The target was a DUF167 domain protein from Hypocreales.

Target sequence: MASGCAVRFVVGSKLSPRIGALVLRLRVKPGTSNDREGVSSVLDDCVELCVAAQARDGEANRAVVRLLSDVVGLPKSRFRLTHGAKSRDKTVMLGGVTAEEAPALASSILGLLQRASG

Starting minibinder sequence: PAEWQREFEEFLEQYRREHGVEKLSDAMLREFRRAAREAADQFELIMFLAQNYEPIFDGYQEFLNQ

All structures and binding effects described here were predicted by computation, and none was measured in a laboratory.

## Variant 1: L64Y

Variant L64Y had lower predicted affinity than the template, meaning the best design so far, here the starting sequence. Leu64, in binder helix 4, lay against the target's loop residues Val11, Gly12 and Ser13. With tyrosine, the binder could not be placed confidently, which suggested that the larger ring suited this loop less well.

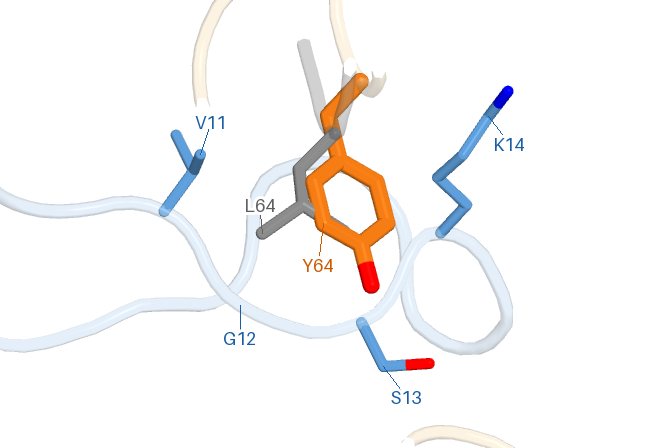
L64Y laid onto the earlier design's pose, with the old side chain gray, the new one orange, and target Val11, Gly12, Ser13 and Lys14 blue. Dashes in these pictures mark polar contacts in a single prediction; the discussion ignores those that don't recur across predictions.

## Variant 2: D41A

Predicted affinity for the D41A variant went down. Asp41, in a binder loop, formed a salt bridge with Arg80 on a target strand. Alanine has no charge to offer the arginine, and losing that pairing may explain why no reliable complex emerged.

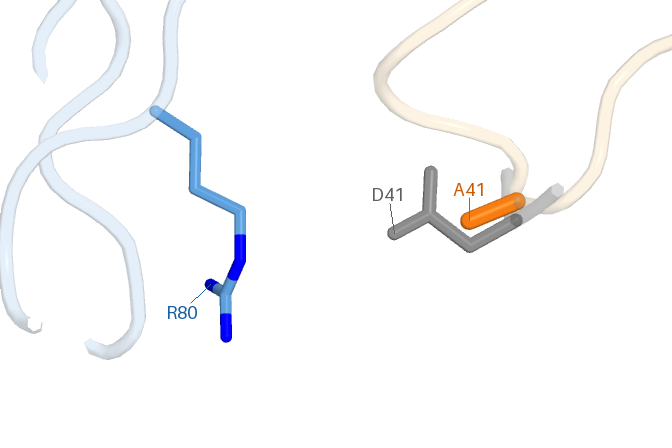
D41A beside target Arg80.

## Variant 3: F43H

Carrying F43H, the binder was impaired in modelled binding. Phe43, in binder helix 3, nestled among target Val10, Gly12, Gly20, Ala21 and Met93. Histidine left the binding mode uncertain, probably because its smaller, more polar ring was a poor match for this nonpolar patch.

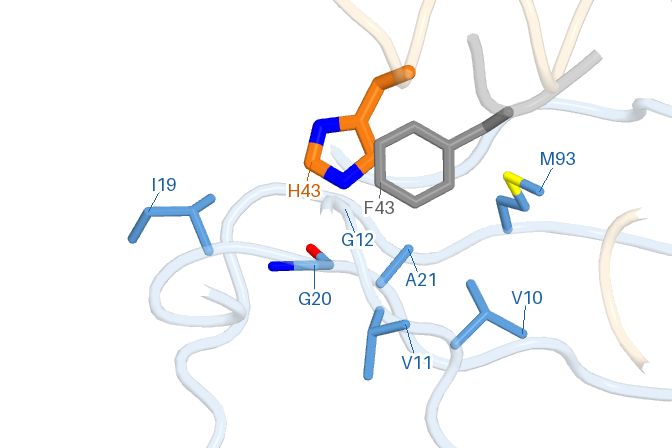
F43H among target Val10, Gly12, Gly20, Ala21 and Met93.

## Variant 4: F63V

F63V was predicted to make a poorer binder than the template. Phe63, in binder helix 4, rested on target Lys14, whereas the valine variant had no dependable placement. Lysine has a long hydrocarbon stem that a ring can cover, and valine may have been too short to reach it.

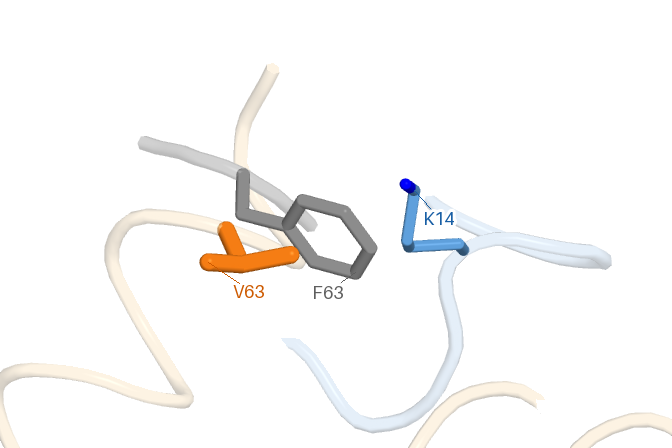
F63V beside target Lys14.

## Variant 5: M47W

The computed effect of M47W on binding was unfavorable. Met47, in binder helix 3, touched Val23 on a target strand. Tryptophan gave no trustworthy arrangement of the two chains, possibly because its broad, rigid ring needed more room than the site allowed.

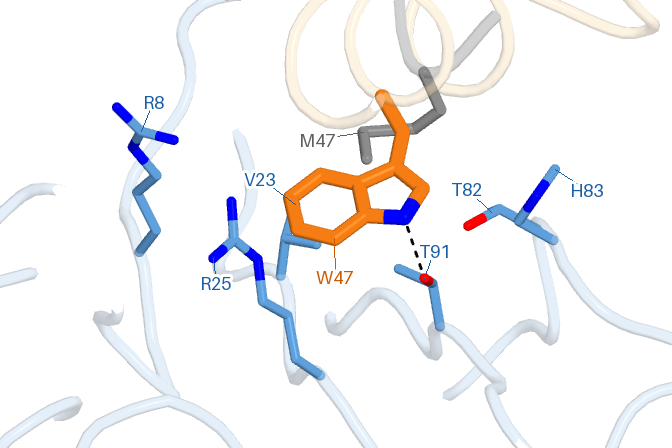
M47W with target Arg8, Val23, Arg25, Thr82, His83 and Thr91.

## Variant 6: Q42K

Variant Q42K showed lower computed affinity than the template. Gln42, in binder helix 3, sat against target Gly12, and with lysine the docking became uncertain. A long, charged side chain may have been hard to accommodate so near the target's backbone.

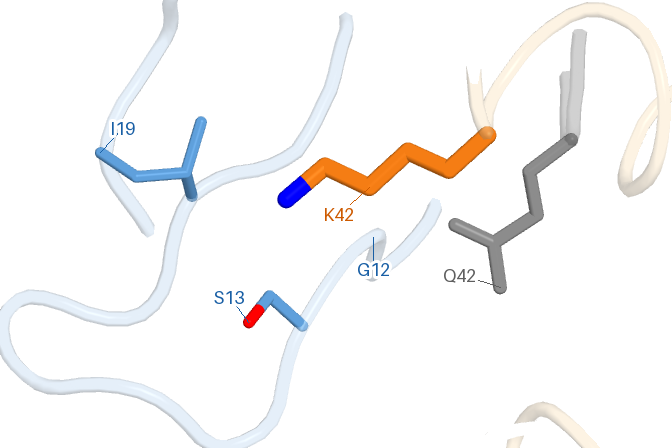
Q42K near target Gly12, Ser13 and Ile19.

## Variant 7: Q42S

Predicted affinity went up with Q42S. Serine kept the contact with target Gly12 and added a hydrogen bond to its backbone, while binder Ile46 also came to touch that glycine. A short polar side chain plausibly let the helix settle against the loop. This variant became the template.

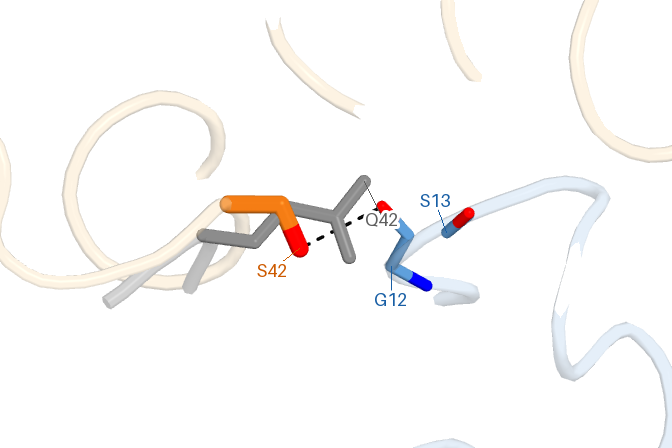
Q42S near target Gly12 and Ser13.

## Variant 8: E3V

Carrying E3V, the binder was about unchanged in predicted binding. Glu3, in binder helix 1, leaned on target Leu15, and valine did the same. The contact therefore seemed not to depend on charge. The edit was not kept.

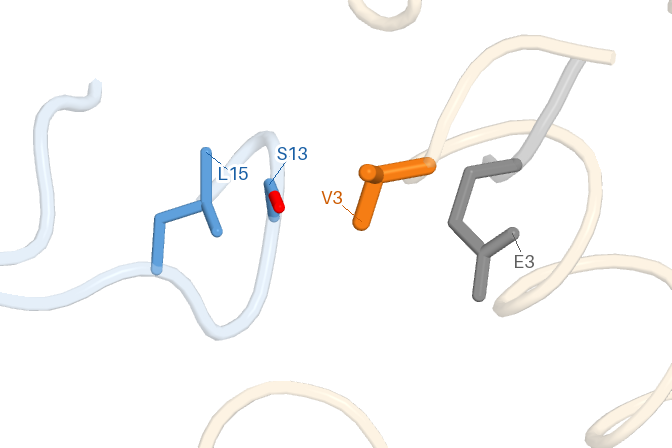
E3V with target Ser13 and Leu15.

## Variant 9: L64Y with Ser42

On the Ser42 template, L64Y was expected to make a far poorer binder. Leucine's fit against target Val11, Gly12 and Ser13 again gave way to an uncertain complex. The hydrogen bond from binder Ser42 apparently could not compensate.

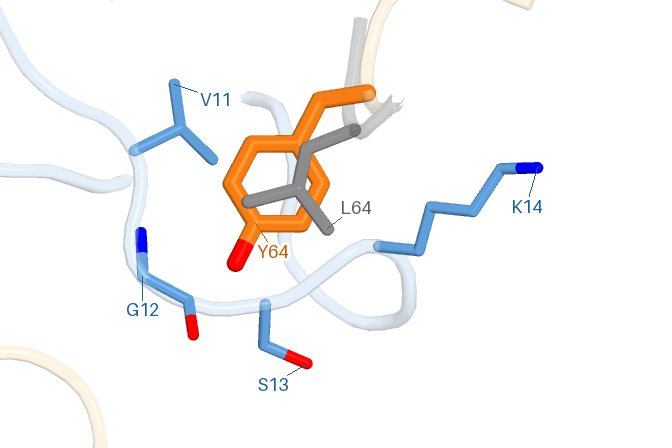
L64Y beside target Val11, Gly12, Ser13 and Lys14.

## Variant 10: E7I

The modelled effect of E7I on binding was unfavorable. Glu7, in binder helix 1, lay against target Ser13 and Lys14, hydrogen bonding to the serine and to the lysine's backbone. Isoleucine retained only nonpolar contact with Lys14, which binder Leu64 now also touched. That was probably too little to replace the lost interactions.

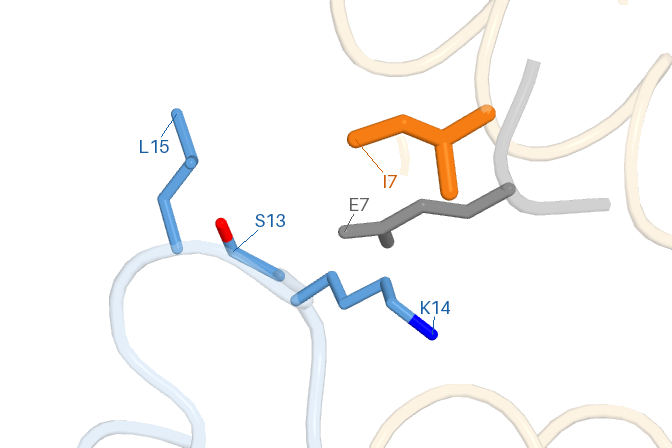
E7I with target Ser13, Lys14 and Leu15.

## Variant 11: E62M

Variant E62M was similar to the template in predicted affinity. Neither glutamate nor methionine at this position in binder helix 4 made lasting contact with the target, consistent with the lack of effect. The template stayed as it was.

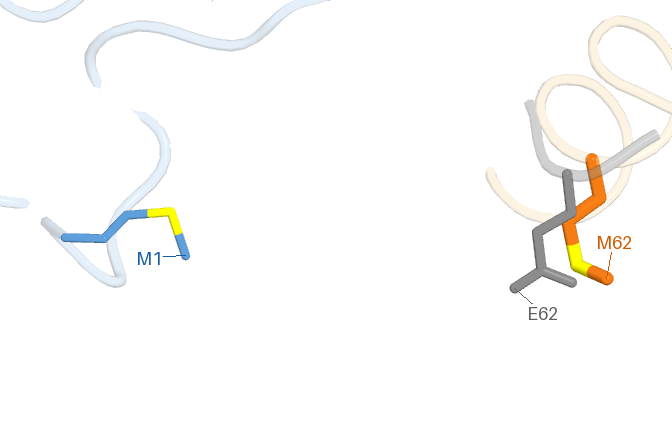
E62M shown with target Met1.

## Variant 12: Q61F

Predicted affinity for the Q61F variant fell sharply. Gln61, in binder helix 4, rested on target Val10 and hydrogen bonded to the backbone of Val11. A phenylalanine side chain cannot make that bond and is also bulkier, either of which could explain why no convincing complex formed.

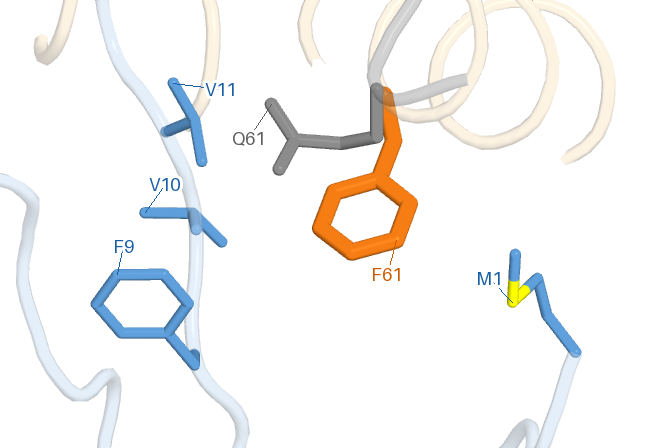
Q61F laid onto the earlier design's pose, with target Met1, Phe9, Val10 and Val11.

## Variant 13: L64Q

Carrying L64Q, the binder was severely impaired in computed binding. Leucine had covered target Val11, Gly12 and Ser13, but glutamine, similar in size and polar, yielded no reliable placement. Together with the tyrosine results, this suggested that both shape and nonpolar character mattered here.

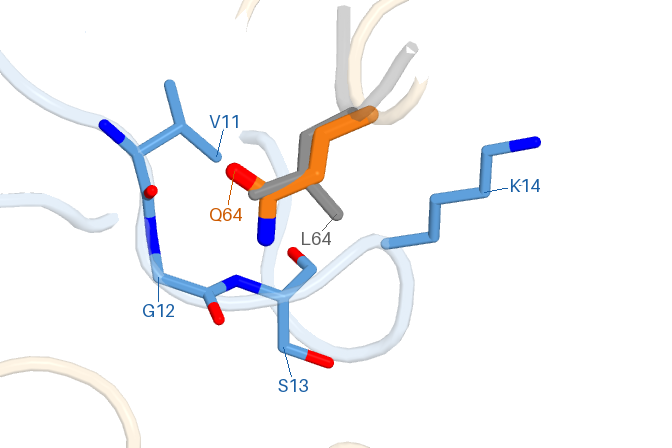
L64Q laid onto the earlier design's pose, with target Val11, Gly12, Ser13 and Lys14.

## Variant 14: E44D

E44D was predicted to bind on par with the template. Glu44, in binder helix 3, only grazed target Arg80, as did the shorter aspartate with the same charge. Binder Phe43 gained a contact with target Val11 without evident benefit, and the edit was set aside.

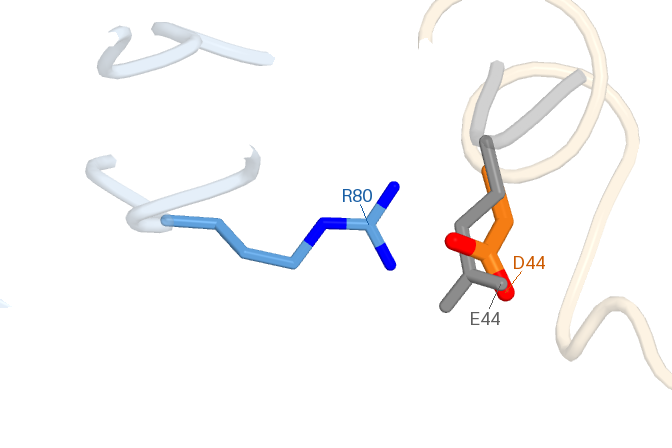
E44D beside target Arg80.

## Variant 15: E7W

The computed effect of E7W on binding was neutral. Tryptophan lost glutamate's hydrogen bonds but spread across target Ser13, Lys14 and Leu15, and binder Leu64 again reached Lys14. This wider coverage may have repaid the loss where isoleucine could not. The template retained Glu7.

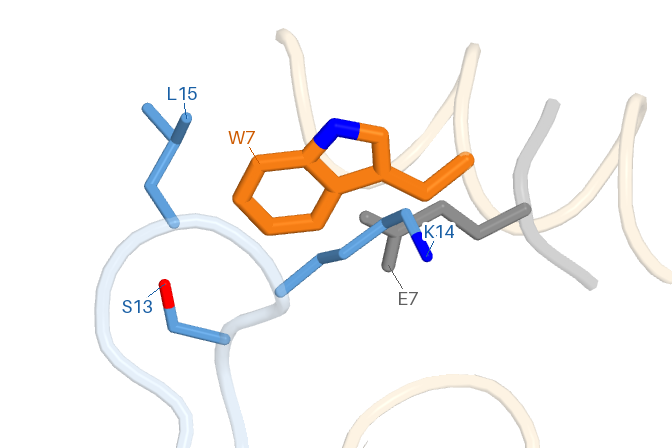
E7W with target Ser13, Lys14 and Leu15.

## Variant 16: M47G

Variant M47G had far higher predicted affinity than the template. Methionine had pressed on target Val23 and Thr82, whereas glycine merely brushed Thr82, His83, Thr91 and Met93.

The gains appeared among its neighbors. Binder Phe43 reached target Val11, binder Phe48 met target His83, and binder Ile46 shifted from target Gly12 to Met93. Removing the side chain probably let helix 3 lie closer to the target's strands, a reading that also fitted the tryptophan result. M47G joined Q42S in the template.

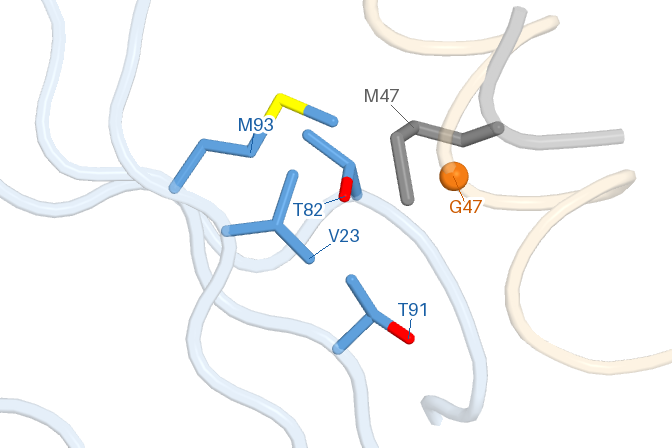
M47G with target Val23, Thr82, Thr91 and Met93.

## Variant 17: F57L

Predicted affinity for the F57L variant rose. Phe57, in binder helix 4, touched target Arg8 and Val10, while leucine touched only Arg8. Binder Gln51 moved its hydrogen bond from the backbone of target Asp89 to that of Lys90, and binder Asn52 lost one to target His83. These contacts did not readily explain the gain. F57L was carried forward.

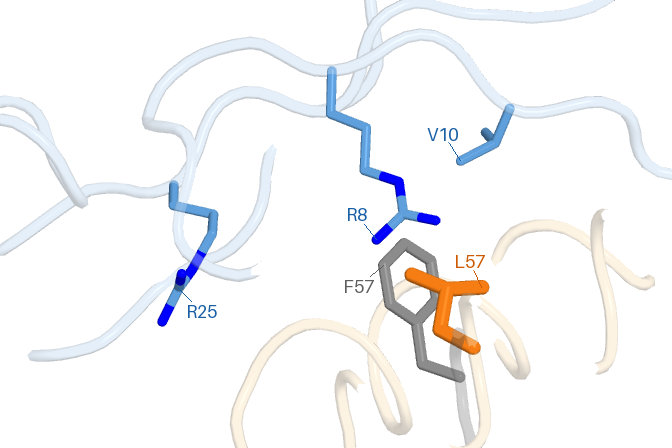
F57L with target Arg8, Val10 and Arg25.

## Variant 18: Q66I

Carrying Q66I, the binder was impaired in predicted binding. Gln66, the binder's last residue, made only glancing contact with target Lys14, and isoleucine made none that persisted. So small a change left the cause of the decline unclear.

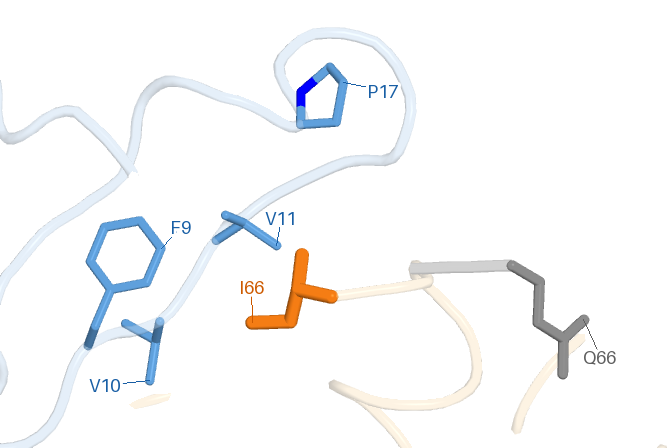
Q66I, with the old binder laid onto the new pose, and target Phe9, Val10, Val11 and Pro17.

## Variant 19: L64Y with Ser42, Gly47 and Leu57

L64Y was again predicted to make a poorer binder than the template. This time tyrosine took a defined position, keeping the contacts with target Val11, Gly12 and Ser13, reaching Lys14 and hydrogen bonding to the Gly12 backbone. However, binder Glu7 stopped packing against target Ser13. The larger ring may have disturbed the fit around the loop despite its added contacts.

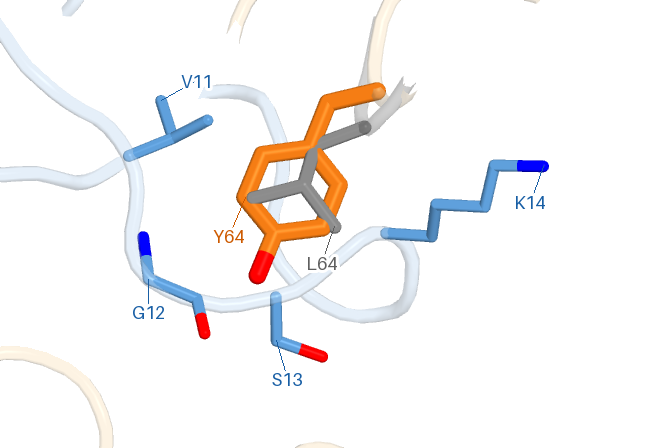
L64Y with target Val11, Gly12, Ser13 and Lys14.

## The resulting design

The best design was Q42S/M47G/F57L. It was predicted to bind far better than the start, with a confidently modelled interface.

Final sequence: PAEWQREFEEFLEQYRREHGVEKLSDAMLREFRRAAREAADSFELIGFLAQNYEPILDGYQEFLNQ

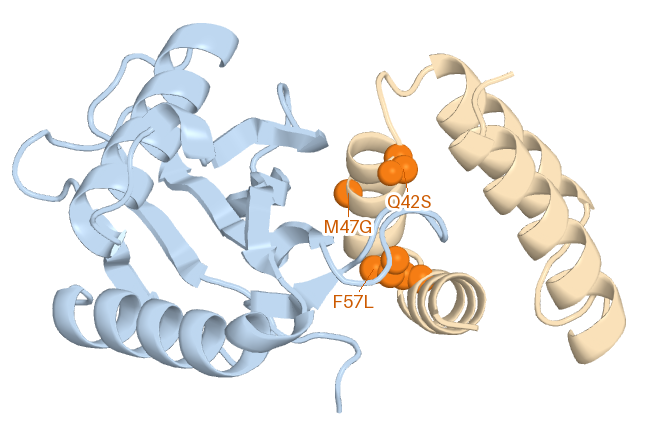
The final complex, with the target pale blue, the binder pale orange, and side chains that differ from the start as orange spheres.

## What this target wanted from a binder

Along the target's stretch from Val10 to Leu15, the predictions favored nonpolar packing combined with hydrogen bonds to the backbone. On the binder, that meant phenylalanine at 43 and 63, leucine at 64, a small serine at 42 and glutamine at 61. Binder position 7 accepted either hydrogen-bonding glutamate or broad tryptophan.

Against the target's strands, the predictions favored an acidic binder residue at 41 to pair with target Arg80, glycine at 47, and leucine over phenylalanine at 57. In the final model, binder Glu44, Glu54 and Asp58 also formed salt bridges with target Arg80, Arg25 and Arg8 respectively, although no variant isolated the value of those bridges. Binder positions 3, 44 and 62 tolerated the one substitution tried at each.

The changes to avoid in the binder, according to the predictions, were added bulk at 47, 61 or 64, more polar replacements at 43 or 64, lysine at 42, loss of the charge at 41, valine at 63, and isoleucine at 7 or 66.